# Shaping an antibody interface on a DUF5615 protein

The starting design is an antibody Fv that rests both chains on loops and neighboring helices of its target, a DUF5615 domain-containing protein from Actinomycetes.

Target: MTGTRRARLLLDEMLSGTIAARLRDHNLDVTAVVEEPALLSTPDEDLLAFATDQRRVLVTINIADFAPIANDWRRVGRTHHGLVYVANRTFPQDRSFVGAITNALVSLCASGAAPRPGTEVFLARLDGRTGRGAVKD

Starting design: VH: QVQLVQSGAEVKKPGASVKVSCKAFGYTFTTYVMHWVRQAPGQGLEWVGWINPKYDATNYAQKFQGRVTMTRDTSISTAYMELSRLRSDDTAVYYCARTIDKGAGLAIWGQGTMVTVSS VL: DIQMTQSPSSVSASVGDRVTIACRASESVFDNLNWYQQRPGKAPQLLIYAASSLASGVPSRFSGSGSGTDFTLTINSLQPEDFATYYCQQYINKRATFGGGTKLEIK

Modelled complex:
Amino acid sequence: MTGTRRARLLLDEMLSGTIAARLRDHNLDVTAVVEEPALLSTPDEDLLAFATDQRRVLVTINIADFAPIANDWRRVGRTHHGLVYVANRTFPQDRSFVGAITNALVSLCASGAAPRPGTEVFLARLDGRTGRGAVKD
Amino acid sequence: QVQLVQSGAEVKKPGASVKVSCKAFGYTFTTYVMHWVRQAPGQGLEWVGWINPKYDATNYAQKFQGRVTMTRDTSISTAYMELSRLRSDDTAVYYCARTIDKGAGLAIWGQGTMVTVSS
Amino acid sequence: DIQMTQSPSSVSASVGDRVTIACRASESVFDNLNWYQQRPGKAPQLLIYAASSLASGVPSRFSGSGSGTDFTLTINSLQPEDFATYYCQQYINKRATFGGGTKLEIK
């Protein structure tokens, strides 16, 4: 791991603190909005700015709100620290949701596939359902 | 001791406005979102909206858009909810409530303010 | 706004019984679901947050489960102080909605 920095994450408020706790059990540096009273109900652009100032990749289900902001920043030459989009059709809200998100984020960070500054990625599922696993199928 | 203390009961006529206050004690006012929730007599809880005191940002339930305004004065740790163009079905107890330390649950509630709208 | 449907609207039960209360969301709220207890004439009290986490000071006979659209509050071994009205509440995309409530009455 020498010379490679692991991505540090900020979980948007729709993602539970249980996910954050499990990610920390895998030695990931994670902040969850739902665990931080000062970040709850923060306007989306201010939350992206906070994530950027903290050098954290922002993980969100709310693609519709954040994608336009990211595009606007790109247009004016502002660089965020990375966005991970969680699509509902990839991660349905079933009993496995917390586990599936946790495993996918662990794999994303461990493989070095976390987005670089100014870029966005869609989180891929690891359960083999789509054949798109972060490591292999 | 963390608590929320609300202004006293109000009696209003239809068409008037009411402004309810909620003073926070025992915590840093700007750190937590403040919600407003109402309850008509014998009825369930109804979310009105929230204010984030740090950003002076608000979000209102669709039903109240255009009639409710939430403000705050951070110098006295006080949130306000103003409801205009009152109708008889606005008669309710109005609560302010603060979020829990971790999560979005509403852990700290004011005592409630009865607002009665009658001709 | 997301609709929250509670069932049943009322339940009659005895001290010592086990009671379950259901809450269904019109669209997924993931685990962003809270439960409250309200005794007559009192402000609500938070019981459960994040679908299954017990709020501070809440007895362990209360438990929450579910995710997505379907949620359950369970009260094991009812006590006299548990006879109250229970509300679920979602909070997603910075907006909240309460369920209609379930009144738990002594049989």

Numbering is sequential along each chain. The heavy chain follows the target from Val34 to Asp46, while the light chain covers target Glu13 to Ser16 and reaches Asp44, Gln93 and Phe97. All structures are computer models, and their binding effects are predicted rather than measured.

## Candidate 1

Any binding penalty from heavy-chain T31V and K102Y with light-chain N32F?

Result: Yes, a large predicted penalty. Light-chain Asn32 hydrogen-bonds to the backbone of target Met14, which phenylalanine's side chain cannot do. Heavy-chain Lys102 lies against target Glu35, where its charge may help, and heavy-chain Thr31 meets target Pro37 and Ala38. The candidate cannot be placed reliably, so these explanations are inferences.

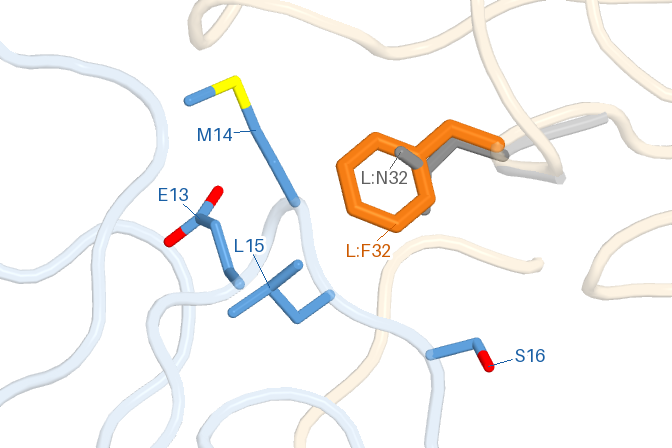
Light-chain N32F overlaid on the earlier pose, with the old side chain gray, the new one orange, and target Glu13, Met14, Leu15 and Ser16 blue. Here and below, any dashes link polar atoms that lie close in one sampled model; the description keeps to bonds found in a majority of the models.

## Candidate 2

What is the predicted effect of heavy-chain N52F and D101K with light-chain F30L?

Result: Negative, and strongly so. No dependable pose emerges, but phenylalanine cannot reproduce heavy-chain Asn52's hydrogen bonds to the backbone of target Leu40 and Ser41. The other swaps reverse a peripheral charge and remove a ring touching target Ile61, Gln93 and Phe97.

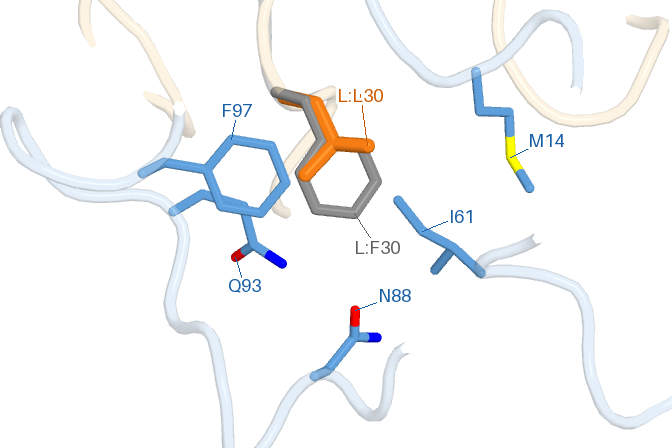
Light-chain F30L overlaid on the earlier pose, near target Ile61, Gln93 and Phe97.

## Candidate 3

Does binding survive heavy-chain Y32I and A104N with light-chain N93Y intact?

Result: No, it is predicted to weaken. Heavy-chain Tyr32 rests on target Pro37, and isoleucine may match that ring poorly. Heavy-chain Ala104 only grazes target Leu40, as light-chain Asn93 does target Met14 and Asn62. Where their larger replacements sit is uncertain.

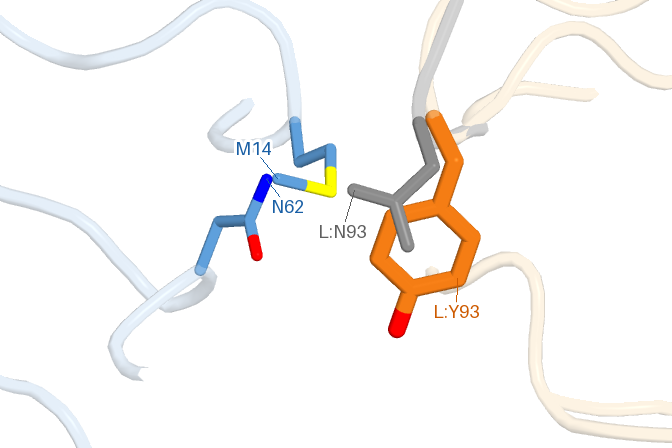
Light-chain N93Y beside target Met14 and Asn62.

## Candidate 4

Where does heavy-chain T31D with light-chain I92Q and K94R land relative to the running best?

Result: Below it, by prediction. Light-chain Ile92 makes a hydrophobic contact with target Met14, probably less suited to glutamine. Light-chain Lys94 salt-bridges to target Asp44 and bonds to the Thr42 backbone; arginine keeps the charge but changes the geometry. Without a trustworthy pose, none of the three swaps can be singled out.

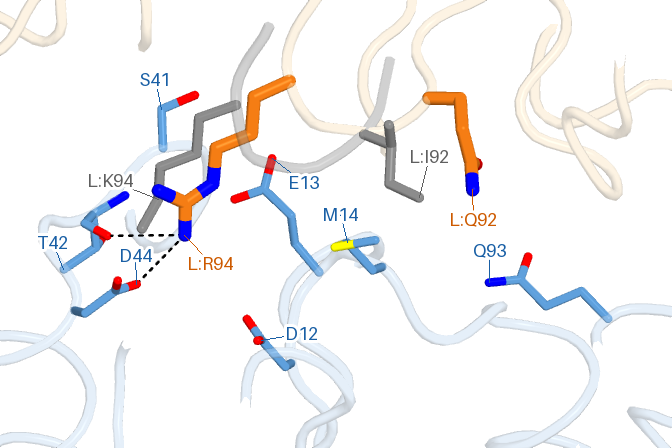
Light-chain K94R and I92Q near target Glu13, Met14, Thr42 and Asp44.

## Candidate 5

How would heavy-chain Y32M and K102N with light-chain I92Y change engagement with the target?

Result: Modelled engagement weakens sharply. The original residues touch target Pro37, Glu35 and Met14, respectively. Losing a ring, losing a charge or adding bulk could each matter, but the new contacts are unresolved.

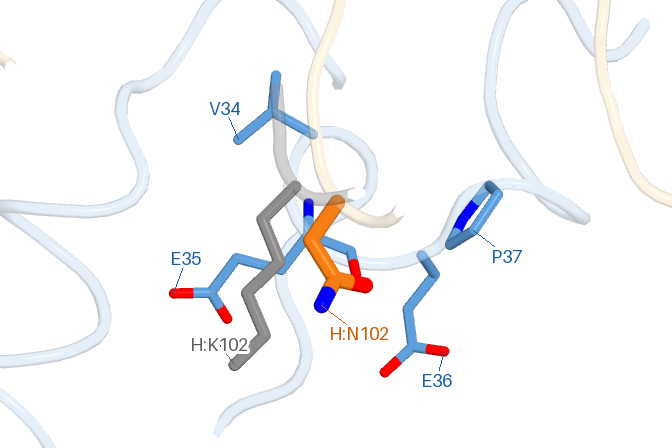
Heavy-chain K102N overlaid on the earlier pose, near target Val34 through Pro37.

## Candidate 6

Is there a binding cost to heavy-chain G103A with light-chain Y91L and K94H?

Result: Yes, a steep computed cost. Leucine cannot make light-chain Tyr91's hydrogen bonds to target Glu13 and Ser41, and mostly neutral histidine is a poor partner for target Asp44. Adding a methyl at heavy-chain Gly103 might disturb its backbone bond to target Val34. No reliable pose confirms this.

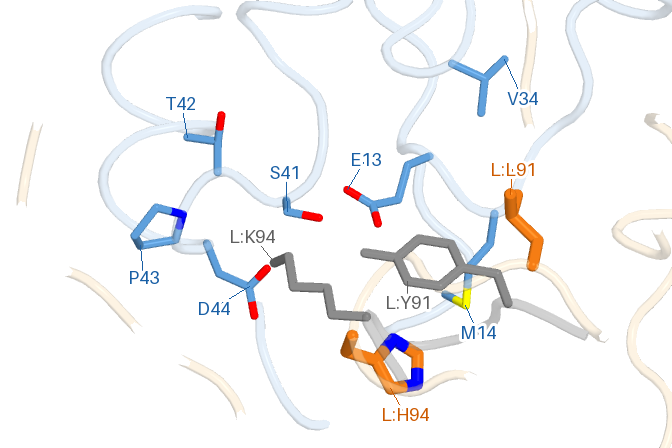
Light-chain K94H and Y91L overlaid on the earlier pose, near target Glu13, Ser41 and Asp44.

## Candidate 7

Briefly, what does heavy-chain Y55K with light-chain F30Q and D31Y do to binding?

Result: The predicted effect is very negative. Heavy-chain Tyr55 lies across target Thr42, Pro43 and Asp46, and light-chain Asp31 hydrogen-bonds to target Ser16. Replacing that acceptor and two packing rings plausibly loosens both chains, though their new placement is unclear.

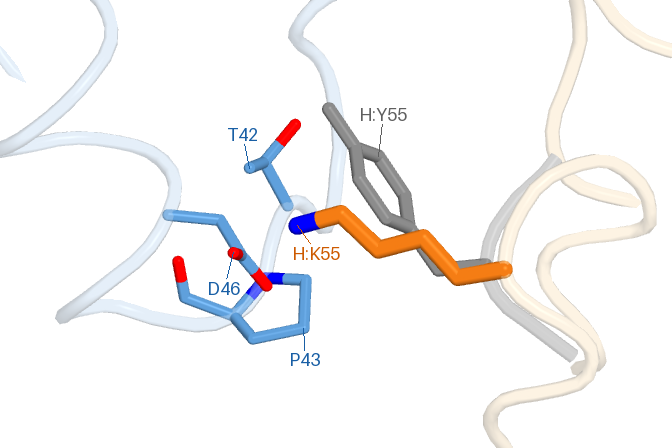
Heavy-chain Y55K overlaid on the earlier pose, near target Thr42, Pro43 and Asp46.

## Candidate 8

Does binding hold up under heavy-chain Y32W with light-chain F30R and Y91F?

Result: No, it is expected to fall substantially. The pose is uncertain, but in the old arrangement arginine would bring charge beside hydrophobic target Ile61 and Phe97. Tryptophan would add bulk at target Pro37, while phenylalanine removes a hydrogen-bonding hydroxyl.

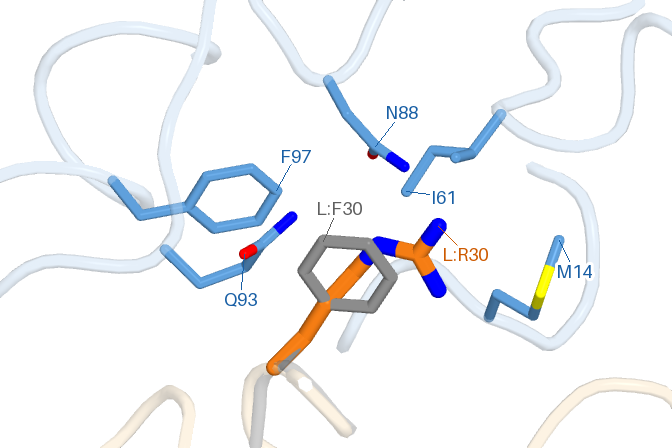
Light-chain F30R overlaid on the earlier pose, near target Ile61, Gln93 and Phe97.

## Candidate 9

Where does heavy-chain Y55H and K102N plus light-chain Y91N leave the design?

Result: Far below the running best in predicted binding. Histidine offers target Pro43 a smaller, more polar ring. The asparagines remove a charge beside target Glu35 and shorten the reach toward target Glu13 and Ser41. With no settled pose, the cause stays open.

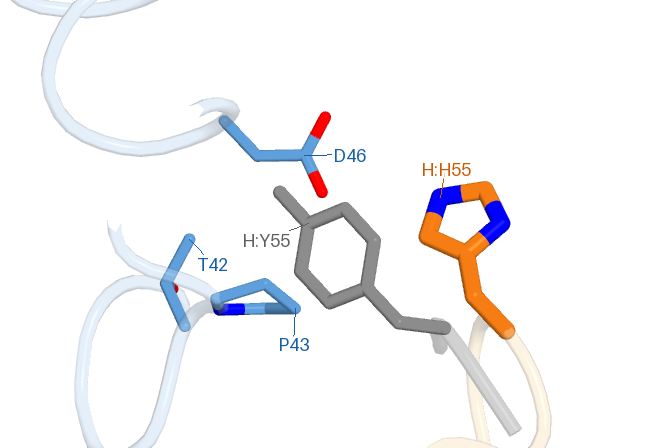
Heavy-chain Y55H overlaid on the earlier pose, near target Thr42, Pro43 and Asp46.

## Candidate 10

How would light-chain F30I and N93D alter engagement?

Result: Predicted engagement strengthens greatly, and both swaps enter the running best. Light-chain Ile30 gives up target Ile61 but keeps Gln93 and Phe97, suggesting that a ring is unnecessary there. Light-chain Asp93 turns glancing contacts into packing against target Met14 and a hydrogen bond to target Asn62, despite the like charge of target Asp65 nearby. Neither swap is tested alone, so the credit belongs to the pair.

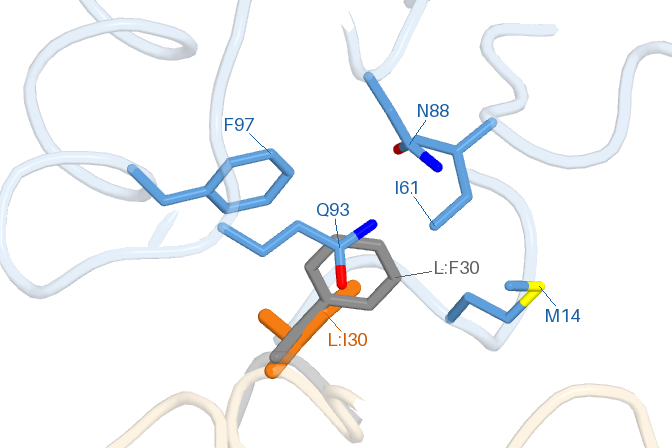
Light-chain F30I near target Ile61, Gln93 and Phe97.

## Candidate 11

Any binding penalty from heavy-chain T31E, Y55F and A104K?

Result: None; it is a predicted bonus, and all three carry forward. Where alanine only brushes target Leu40, heavy-chain Lys104 lies against target Val34 and Leu40 and hydrogen-bonds to the Glu13 backbone. Its long hydrocarbon stem and polar tip appear to suit that spot.

Heavy-chain Phe55 keeps tyrosine's packing, whereas heavy-chain Glu31 has only faint contact with target Pro37 and Ala38. Meanwhile, light-chain Lys94 trades packing against target Glu13 and Ser41 for a salt bridge with target Asp65.

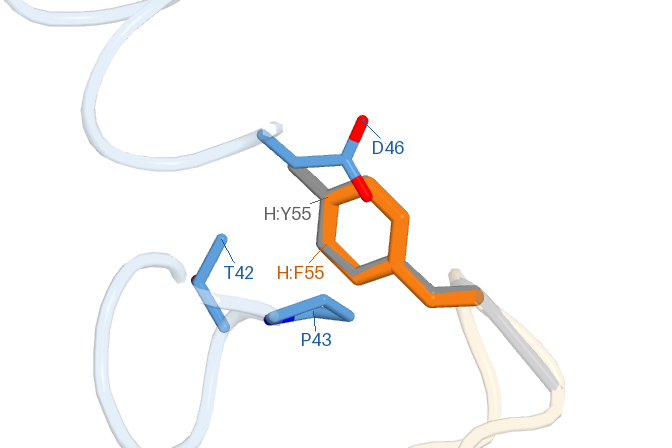
Heavy-chain Y55F beside target Thr42, Pro43 and Asp46.

## Candidate 12

What is the computed effect of heavy-chain E31L, V33H and K102R?

Result: Negative, by a wide margin. Heavy-chain Val33 sits against target Leu40 and Ser41, where histidine may be too large or polar. The other swaps alter residues beside target Ala38 and Glu35 and could also contribute, since the new arrangement is unresolved.

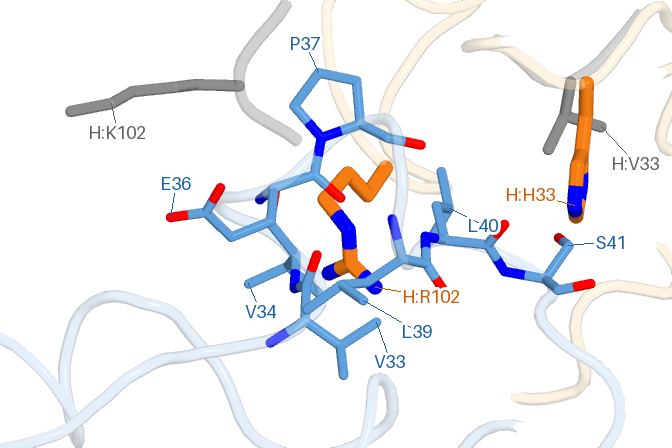
Heavy-chain K102R and V33H overlaid on the earlier pose, near target Val34, Glu36, Leu40 and Ser41.

## Candidate 13

Does binding survive heavy-chain I100A with light-chain A55Q and Y91V intact?

Result: Yes, and it is predicted to improve, so all three join the running best. Light-chain Val91 loses tyrosine's hydrogen bond to target Ser41, heavy-chain Ala100 just reaches target Pro37, and light-chain position 55 still makes no lasting contact.

Light-chain Lys94 regains target Glu13 and a bond to the Thr42 backbone while leaving Asp65, and heavy-chain Lys102 leaves target Glu35. These contacts do not clearly explain the gain.

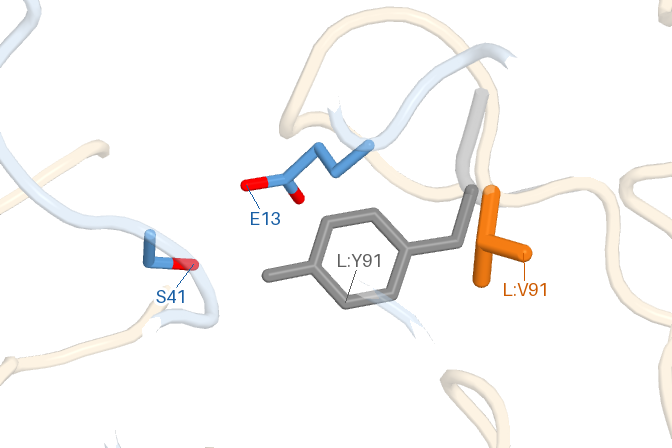
Light-chain Y91V near target Glu13 and Ser41.

## Candidate 14

Where does the candidate with heavy-chain E31D and G103V and light-chain D31M land?

Result: Far below the running best, by prediction. In that design, heavy-chain Glu31 and Gly103 form backbone hydrogen bonds with target Ala38 and Val34. Branched valine may distort the glycine's loop, and methionine poorly replaces aspartate as a partner for target Ser16. The modelled pose is too uncertain to confirm either idea.

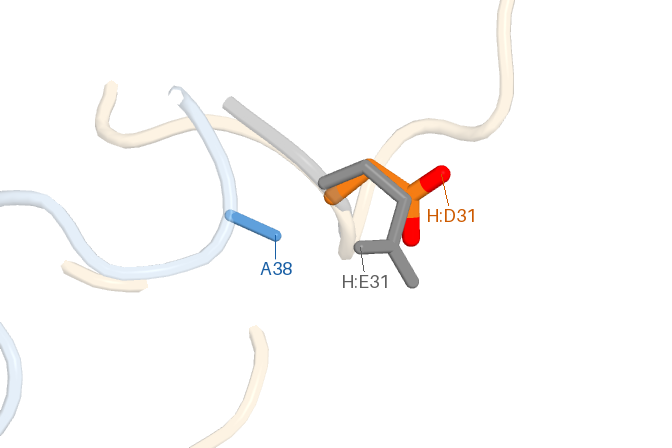
Heavy-chain E31D overlaid on the earlier pose, beside target Ala38.

## What the predictions favor

Candidate 13 is the overall best, with far better predicted binding than the start. It carries heavy-chain T31E, Y55F, I100A and A104K, and light-chain F30I, A55Q, Y91V and N93D.

Final design: VH: QVQLVQSGAEVKKPGASVKVSCKAFGYTFTEYVMHWVRQAPGQGLEWVGWINPKFDATNYAQKFQGRVTMTRDTSISTAYMELSRLRSDDTAVYYCARTADKGKGLAIWGQGTMVTVSS VL: DIQMTQSPSSVSASVGDRVTIACRASESVIDNLNWYQQRPGKAPQLLIYAASSLQSGVPSRFSGSGSGTDFTLTINSLQPEDFATYYCQQVIDKRATFGGGTKLEIK

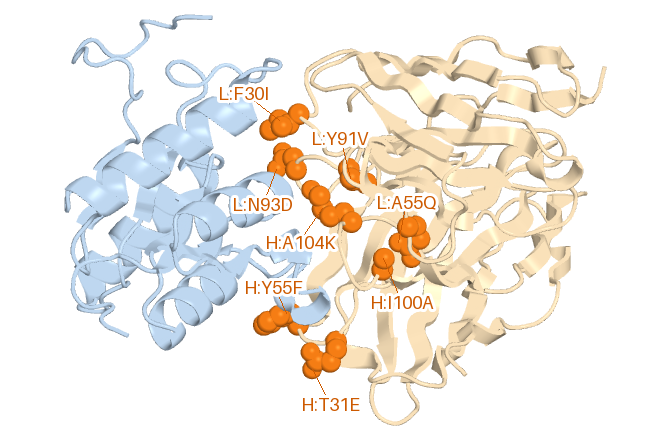
The final complex, with the target pale blue, the binder pale orange and side chains changed from the start as orange spheres.

On the heavy chain, the predictions favor aromatic rings at 32 and 55 against target Pro37 and Pro43. Compact Val33 and Thr99, together with Trp50 and hydrogen-bonding Asn52, cover target Leu40 and Ser41. Glycine at 103 and a long lysine at 104 meet target Val34.

On the light chain, they favor isoleucines at 30 and 92 for target Phe97 and Met14, short polar residues at 31, 32 and 93 around target Met14 and Ser16, and lysine at 94 for target Asp44. Light-chain Tyr91 is dispensable in at least one combination.

They argue against added bulk at heavy-chain 33 or 103, polar residues at light-chain 30, and replacing backbone-binding asparagines with rings. Each caution is an inference from swaps made in groups.